Nanobody variants against a head decoration protein

An aspartate in a loop of the head decoration protein marked the site studied here. In the starting complex, a nanobody (VHH) surrounded this acidic residue with two aromatic rings and a serine.

Target sequence: MNNIKKFNGSRQKVVFDSMTLATYPGGVIIDNVDAKARFTDGIIPAGAVVVPSDGKFKIVNADLTATNIKGAIGLVLQDVAIEDFTQSSVVIDATVRIVALPDKEQAGAALLVKELPSLKFI

Starting nanobody: QLQLVESGGGLVQAGGSLRLSCTASGSSKYMGWFRQGPGKEREFVASIIVSSGGTYYADSVKGRFTISRDNAKNTLYLQMNSLKSEDTAVYYCAAHSYGGSSYSYDHWGKGTRVTVSS

Modelled complex:
């Protein structure tokens, strides 16, 4: 199937190289407590790291450490508005542009390189 | 450089309605409305993701305000219904452009004043 749409208009930075990405099967539901605390405008940006927590998935609401990203599954594919059940695709295999990551993920990129070996950070 | 120009502010009676507009000169990932009332800190009102149309509202305005966007005109709207005196503020249009590494709002309009009288 060839439904990939090219971005029209001016060249824009994107987090992922769309031609080589894979996502977590079925997507995830992101717990909204830490997400709302970190993203007060209610938008989880593409590139935010997703970690398991108590049988659910969540966003890290702190500077990244080896401990708080342990077991990370990947990065949010697209900007998503927080809802009662916030569904998101999560990228598990792609080339990732560090400069386009959210601020905490950009600052913690060296940690993400170690925890997410299927991502190529550039 | 992305420029944002607000319009539509004014004086309105409590219970009334206003529609704010914000024309953007370029592309952005998401846009929002913020407001600053007399003696208060600036606070979030509503946001919209440009590509998907996903929206989010502050609890204080849910059900009364609607954020929307006309992609052809590159214009952001805020429909404000059932206005209350506490909605009195300068309203700012804001955007997060594709050019920054921050996910915070990096472009701001000059604001449009809304006064709700009782």
């Amino acid at each position: 199937m060839n439904n990939i749409k090219k971005f029209n208009g001016s060249r824009q930075k994107v987090v992922f190289d769309s031609m080589t990405l894979a996502t977590y099967p079925g997507g995830v539901i992101i717990d909204n407590v830490d997400a709302k605390a970190r993203f007060t405008d209610g938008i989880i940006p593409a590139g935010a790291v997703v970690v398991p927590s108590d049988g659910k998935f969540k966003i890290v609401n702190a500077d990244l450490t080896a401990t708080n990203i342990k077991g990370a599954i990947g990065l949010v594919l697209q900007d998503v508005a927080i809802e009662d059940f916030t569904q998101s695709s999560v990228v598990i295999d792609a080339t990732v542009r560090i400069v386009a990551l959210p601020d905490k993920e950009q600052a913690g990129a060296a940690l993400l390189v170690k925890e997410l070996p299927s991502l190529k950070f550039i | 450089q992305l420029q944002l120009v607000e319009s539509g502010g004014g004086l309105v009676q409590a219970g009334g309605s206003l529609r704010l507009s914000c024309t953007a000169s370029g592309s952005s990932k998401y846009m929002g409305w913020f407001r600053q009332g007399p003696g208060k800190e600036r606070e979030f009102v509503a946001s919209i993701i440009v590509s998907s149309g996903g929206t989010y509202y502050a609890d204080s305005v849910k059900g009364r305000f609607t954020i929307s966007r006309d992609n052809a005109k590159n214009t952001l709207y805020l429909q404000m219904n059932s206005l209350k005196s506490e909605d009195t503020a300068v309203y700012y249009c804001a955007a997060h452009s594709y050019g920054g590494s921050s996910y915070s709002y990096d472009h701001w309009g000059k604001g449009t004043r809304v006064t709700v009288s009782s």

Structures and effects on binding alike were computed, so they are plausible estimates and not measurements. Residues are numbered sequentially along each chain, not by an antibody scheme.

The aspartate was target Asp41, and its partners were binder Phe44, Ser47 and Tyr105. The nanobody also covered target Ile43 and a second loop, Asp79 to Ile82. Each step made one or two replacements in the best design so far, in or beside the binding loops CDR1, CDR2 and CDR3.

The first step, Y30V in CDR1, scored far below the starting design. Binder Tyr30 had rested against target Ile43 and Asp79, and with valine the nanobody could not be placed reliably. The ring may have supplied support that this particular design needed.

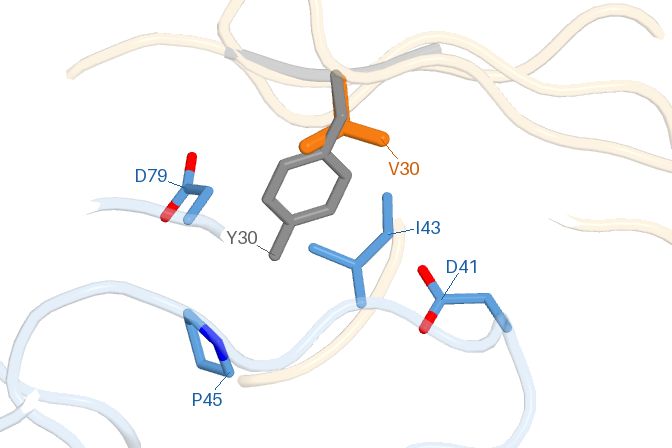
Y30V laid onto the earlier pose near target Ile43 and Asp79, with the old side chain gray, the new one orange and target residues blue. In every panel, a dashed line is a polar contact in that particular model; the text goes by what most predictions agree on, which may be fewer bonds.

G54F, in CDR2, was predicted to be very harmful. The glycine had only grazed target Ala81, and the variant had no dependable binding position. A phenyl ring may have lacked room, or the loop may have needed glycine's backbone freedom.

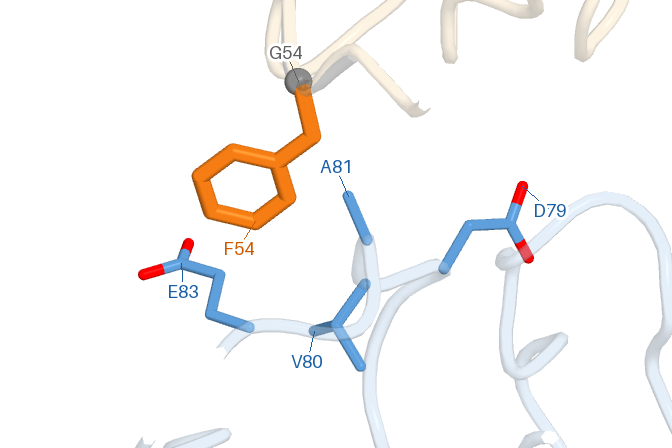
G54F laid onto the earlier pose, with target Asp79, Val80, Ala81 and Glu83.

With T55V, one position along, the nanobody was predicted to bind much more weakly. Threonine had made only marginal contact with target Ala81, yet exchanging its hydroxyl for a methyl left the complex uncertain. The contacts did not explain so large a loss.

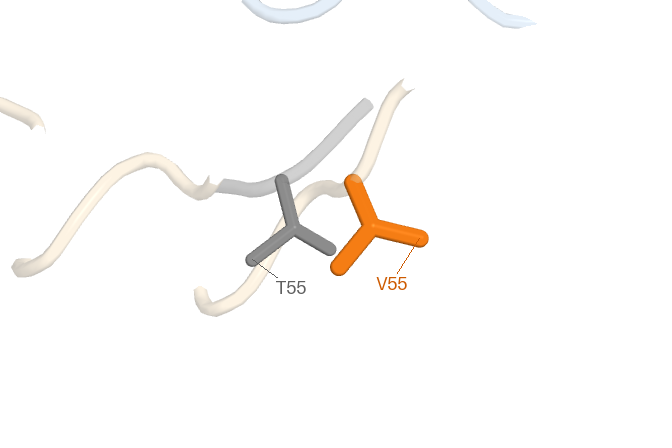
T55V, with no target residue close enough to be drawn.

The CDR3 pair Y98Q and Y105D scored far below the start. Binder Tyr98 had lain against target Gln12, while binder Tyr105 had covered target Asp41 and hydrogen-bonded to it. No reliable complex remained. Repulsion between two aspartates was a plausible cause, although this step did not separate the replacements.

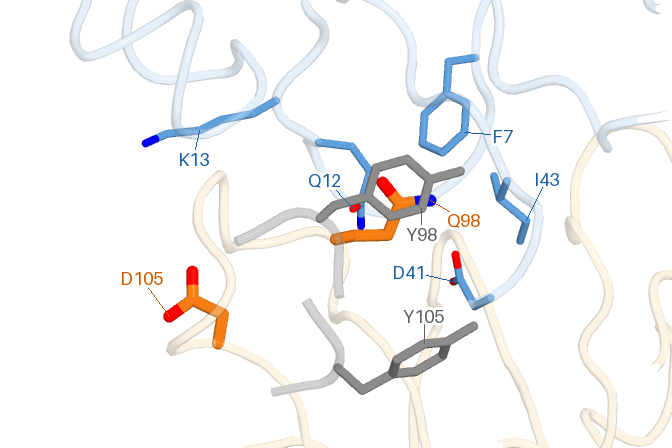
Y98Q and Y105D laid onto the earlier pose, near target Gln12, Lys13 and Asp41.

Y98P alone was predicted to be strongly harmful. It removed the ring beside target Gln12 and left the nanobody without a clear placement. Proline restricts the backbone and lacks an amide hydrogen, so it may have distorted CDR3.

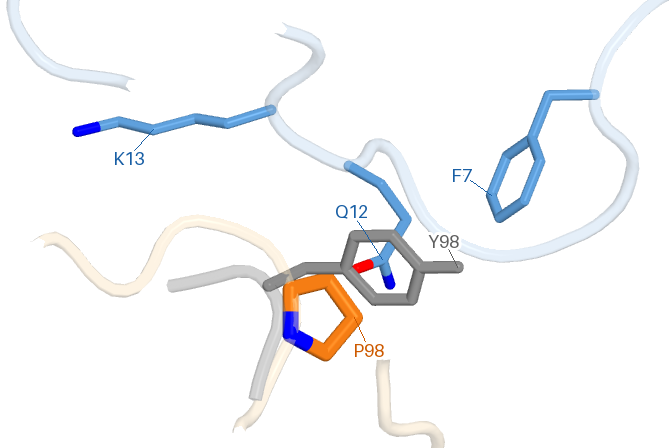
Y98P laid onto the earlier pose, with target Phe7, Gln12 and Lys13.

H96R, at the base of CDR3, was predicted to bind much more tightly and became the best design so far. Histidine had made no lasting contact with the target, whereas arginine formed a salt bridge with target Asp41. Its greater reach and dependable positive charge probably suited a carboxylate otherwise surrounded by neutral binder side chains.

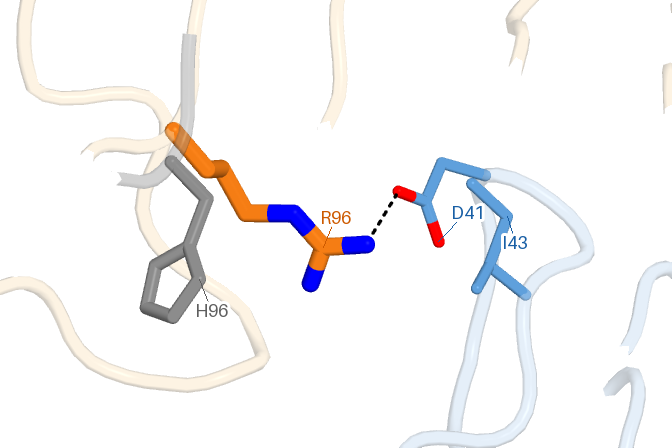
H96R with target Asp41 and Ile43.

Made on that design, Y105W scored far below it. Tyrosine had offered target Asp41 both a ring and a hydrogen bond, and tryptophan gave no trustworthy complex. An aromatic ring was apparently not enough, perhaps because indole is larger and holds its donor in a different place.

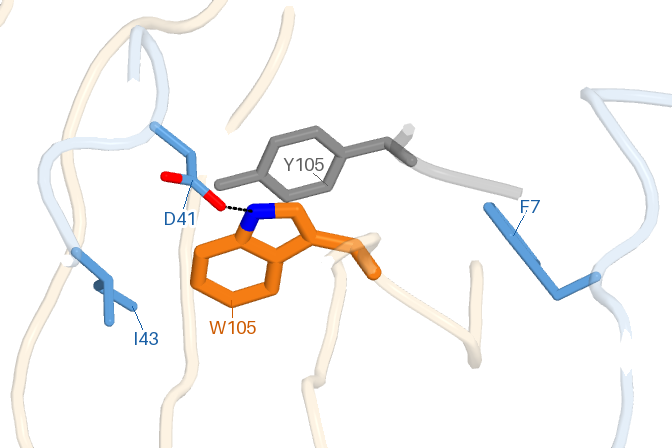
Y105W with target Phe7, Asp41 and Ile43.

Y30S was predicted to be helpful and was carried forward with Arg96. The tyrosine had touched target Ile43 and Asp79, by now hydrogen-bonding to the latter, while serine scarcely reached Ile43. Binder Lys29 lost its salt bridge to target Asp79, and binder Tyr103 gained contact with target Pro102. These changes did not readily explain the improvement, but the contrast with Y30V suggested that Arg96 might have made the ring dispensable.

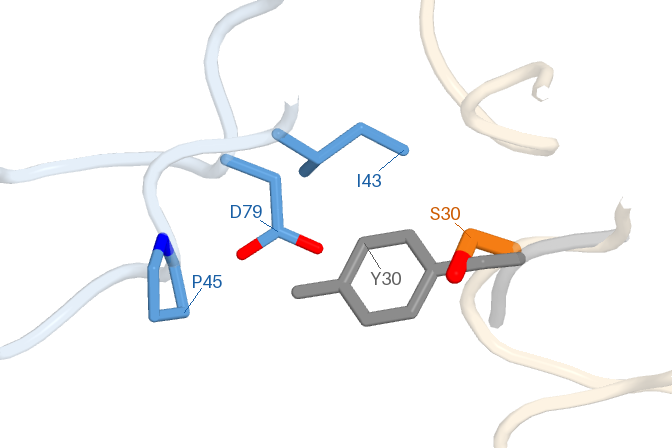
Y30S with target Ile43, Pro45 and Asp79.

Together, S101V and Y105R in CDR3 scored far below the best design so far. Binder Ser101 had merely brushed target Val99 and Gln106, whereas binder Tyr105 had been hydrogen-bonded to target Asp41. The variant could not be positioned with confidence. Losing the tyrosine seemed the likelier cause, though neither replacement was tried alone.

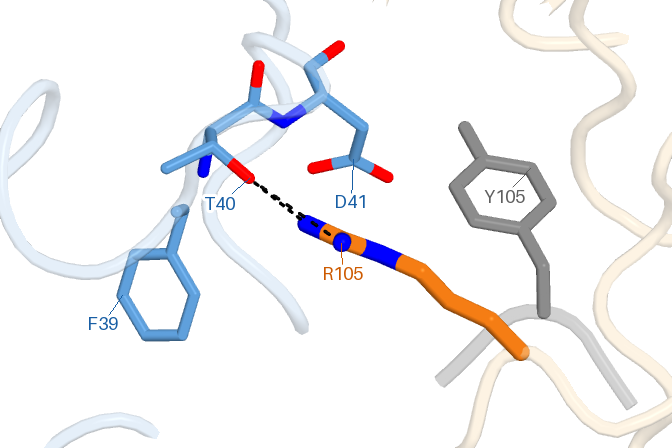
Y105R with target Phe39, Thr40 and Asp41.

Y103S, also in CDR3, was predicted to be harmless but brought no gain and was not kept. The ring had leaned on target Pro102 and Asp103. Serine preserved the proline contact and hydrogen-bonded to the backbone of that aspartate, possibly an even trade.

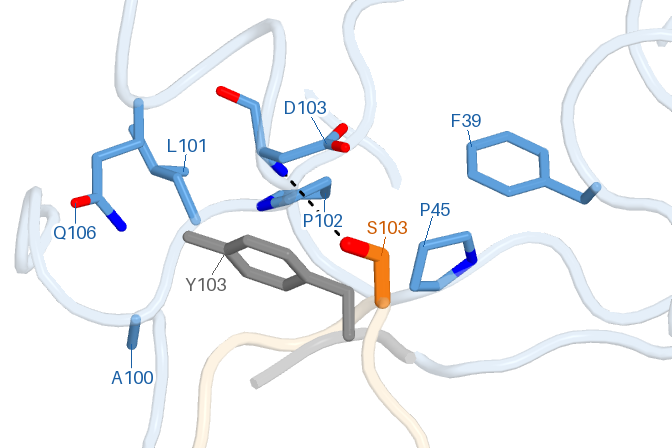
Y103S among target residues including Phe39, Pro102 and Asp103.

The variant carrying S47Y and I49L, at the start of CDR2, was predicted to bind far more weakly. Binder Ser47 had hydrogen-bonded to the backbone of target Asp41 and touched Ile43, while binder Ile49 had fitted against target Ile43, Asp79, Val80 and Ala81. No convincing complex emerged. Either tyrosine's bulk or leucine's different branching could have spoiled this close fit.

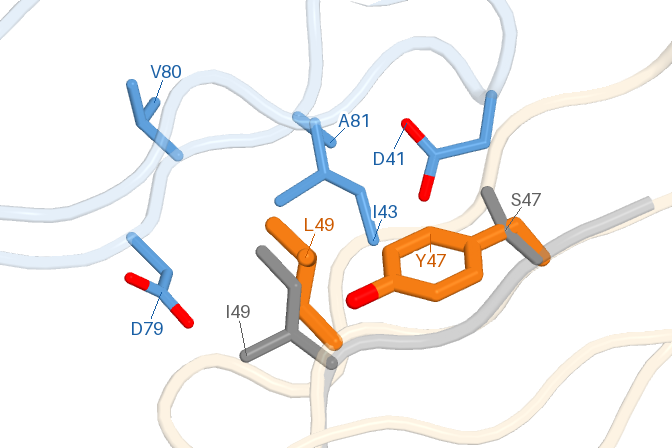
S47Y and I49L laid onto the earlier pose, near target Asp41, Ile43 and Val80.

K29N in CDR1, combined with I49K, scored far below the best design so far. Binder Lys29 had by then been only just in reach of target Asp79, but binder Ile49 had still spanned both target loops. Placement became unreliable, perhaps because a charge had entered a largely nonpolar contact, although K29N could have contributed.

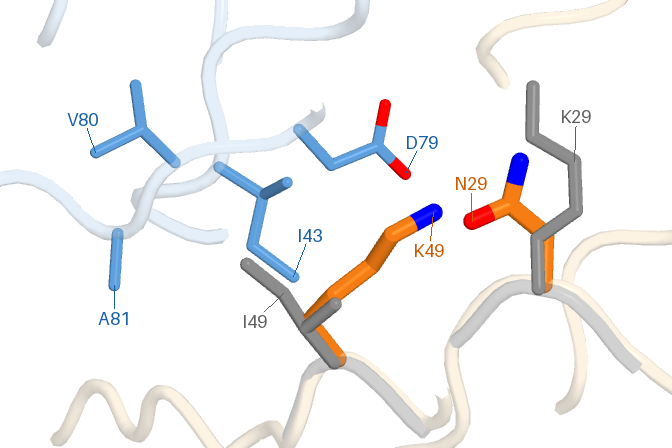
K29N and I49K laid onto the earlier pose, with target Ile43, Asp79, Val80 and Ala81.

R96L was predicted to be very harmful. Leucine could not replace the salt bridge to target Asp41, and the complex lost its defined arrangement. Since histidine had also scored far below arginine, the position appeared to favor a long, positively charged side chain.

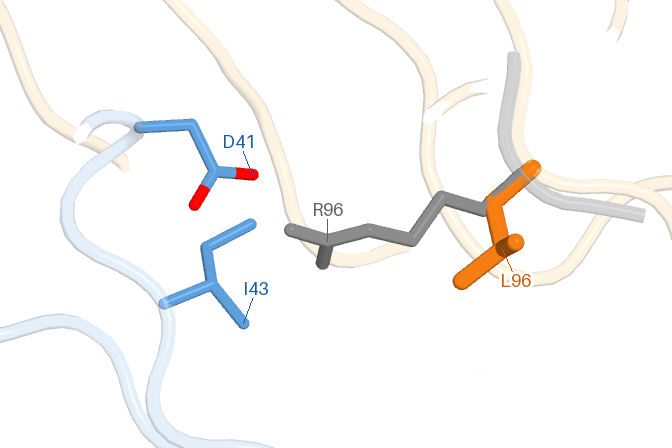
R96L laid onto the earlier pose, with target Asp41 and Ile43.

Y98Q, now on its own, scored about level with the best design so far and was not retained. Tyrosine had contacted target Ser10 and Gln12, while glutamine only skimmed Gln12 and Lys13. This tolerance pointed to Y105D in the earlier pair, and to a backbone effect in Y98P, although both had been tried before Arg96 and Ser30 were present.

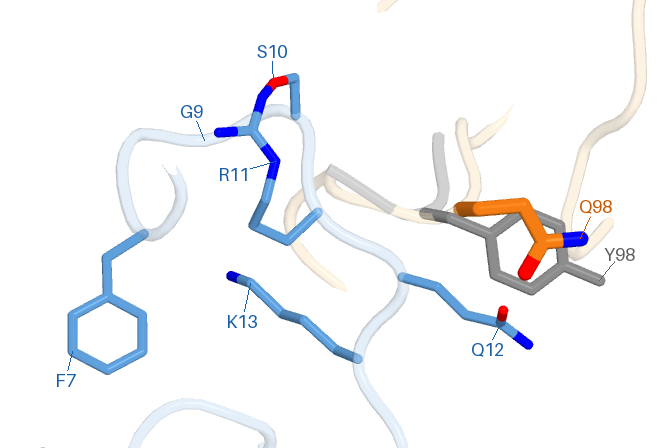
Y98Q near target Ser10, Gln12 and Lys13.

With Y56N, at the end of CDR2, the nanobody was predicted to bind much more weakly. The ring had spread across target Lys36, Asp41, Gly42 and Ile82. Asparagine still touched Gly42 and hydrogen-bonded to the backbones of Gly42 and Ile82, and binder Phe44 gained contact with target Thr40. The new bonds apparently could not repay the lost aromatic surface, perhaps because polar groups must give up water to form them.

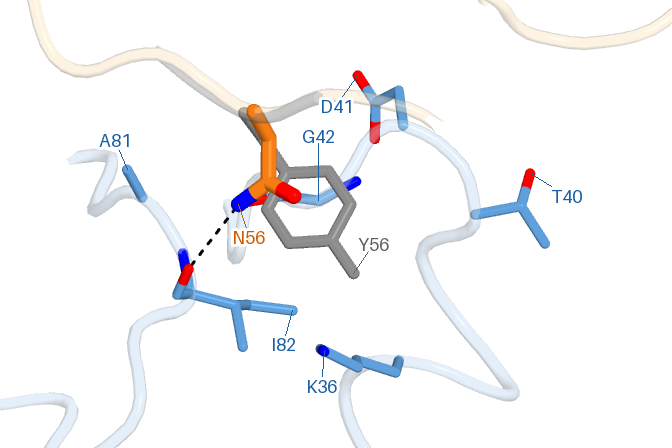
Y56N near target Lys36, Asp41, Gly42 and Ile82.

S30V in CDR1 and S97T in CDR3 together scored above the best design so far, and both were carried forward. Valine settled against target Ile43, which serine had hardly reached, and binder Lys29 regained its salt bridge with target Asp79. Neither residue at binder position 97 made steady target contact. The nonpolar fit of valine was the more visible explanation, but an indirect effect of threonine could not be excluded. Valine at this position had scored poorly in the first step, so its value seemed to depend on the rest of the binder, plausibly on Arg96.

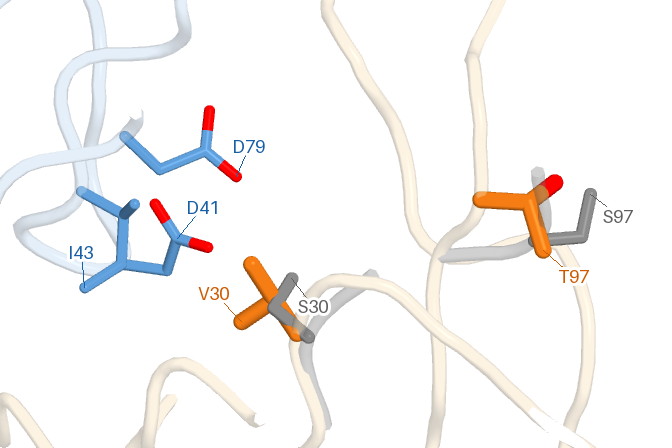
S30V and S97T with target Asp41, Ile43 and Asp79.

S101K was predicted to be harmless, without improving the design, and was left out. Neither serine nor lysine engaged the target consistently, so the added charge presumably found no partner.

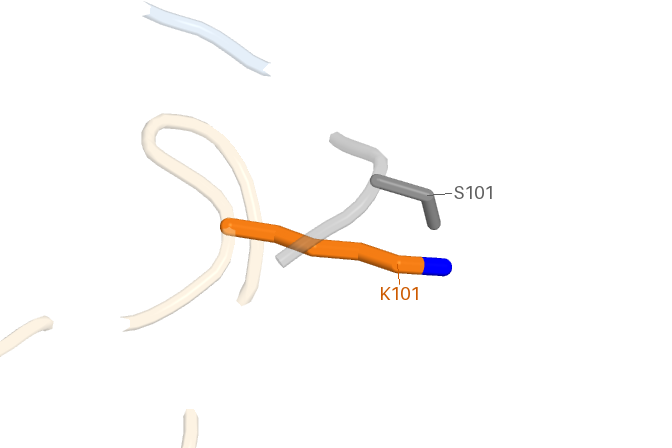
S101K, with the old binder laid onto the new pose and no target residue close enough to be drawn.

Y103Q scored about the same as the best design so far and was not adopted. In this background the tyrosine no longer held any steady target contact. Glutamine touched target Phe39 and Asp103, hydrogen-bonding to both the backbone and side chain of the aspartate, yet these additions brought no predicted benefit.

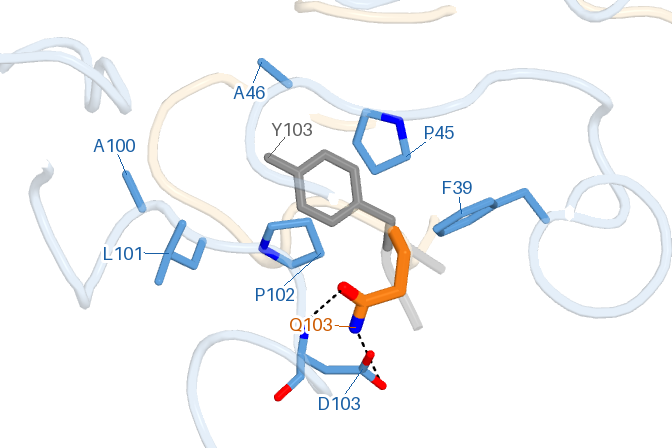
Y103Q near target Phe39, Pro102 and Asp103.

For Y103D, predicted binding was essentially unchanged, and tyrosine stayed. The nanobody shifted on the target, but neither the old nor the new side chain made persistent contact. Its tolerance of serine, glutamine and aspartate suggested that binder position 103 contributed little.

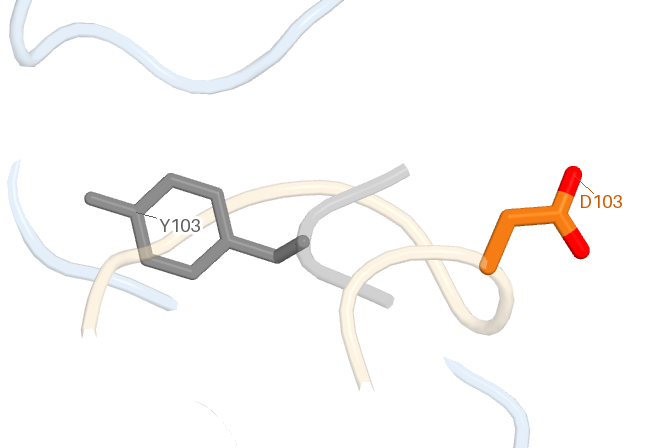
Y103D, with the old binder laid onto the new pose and no target residue close enough to be drawn.

The best design of the series differed from the start by Y30V, H96R and S97T. It scored far above the starting nanobody, and its interface was predicted with confidence.

Final nanobody: QLQLVESGGGLVQAGGSLRLSCTASGSSKVMGWFRQGPGKEREFVASIIVSSGGTYYADSVKGRFTISRDNAKNTLYLQMNSLKSEDTAVYYCAARTYGGSSYSYDHWGKGTRVTVSS

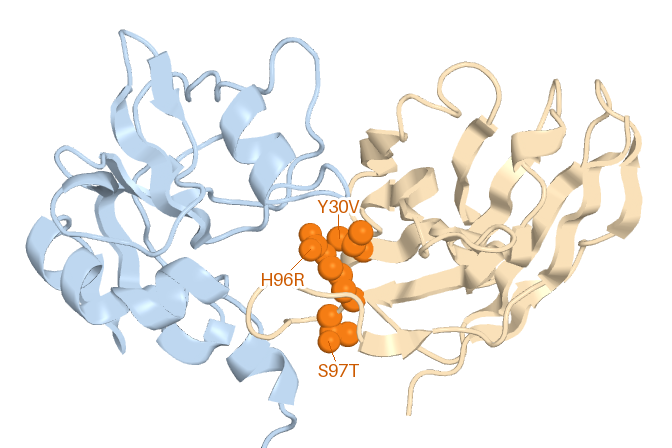
The whole final complex, with the target pale blue, the binder pale orange and the side chains changed by Y30V, H96R and S97T as orange spheres.

Taken together, the predictions favored a binder that enclosed target Asp41, with arginine at binder position 96 for its charge, tyrosine at 105 for a hydrogen bond, serine at 47 for its backbone and Phe44 alongside, although Phe44 was never varied. They also favored a broad aromatic ring at 56 and a branched nonpolar side chain at 49 between the two target loops, with the evidence for 47 and 49 coming only from paired replacements. Once Arg96 was present, smaller residues suited binder position 30, and the best combination placed valine against target Ile43, with Thr97 in CDR3 and binder Lys29 paired with target Asp79.

Binder positions 98, 101 and 103 accepted polar replacements without predicted gain. The predictions argued against proline at 98, phenylalanine in place of Gly54, valine in place of Thr55, trading the Tyr56 ring for a small polar side chain, and disturbing the arginine and tyrosine that held target Asp41.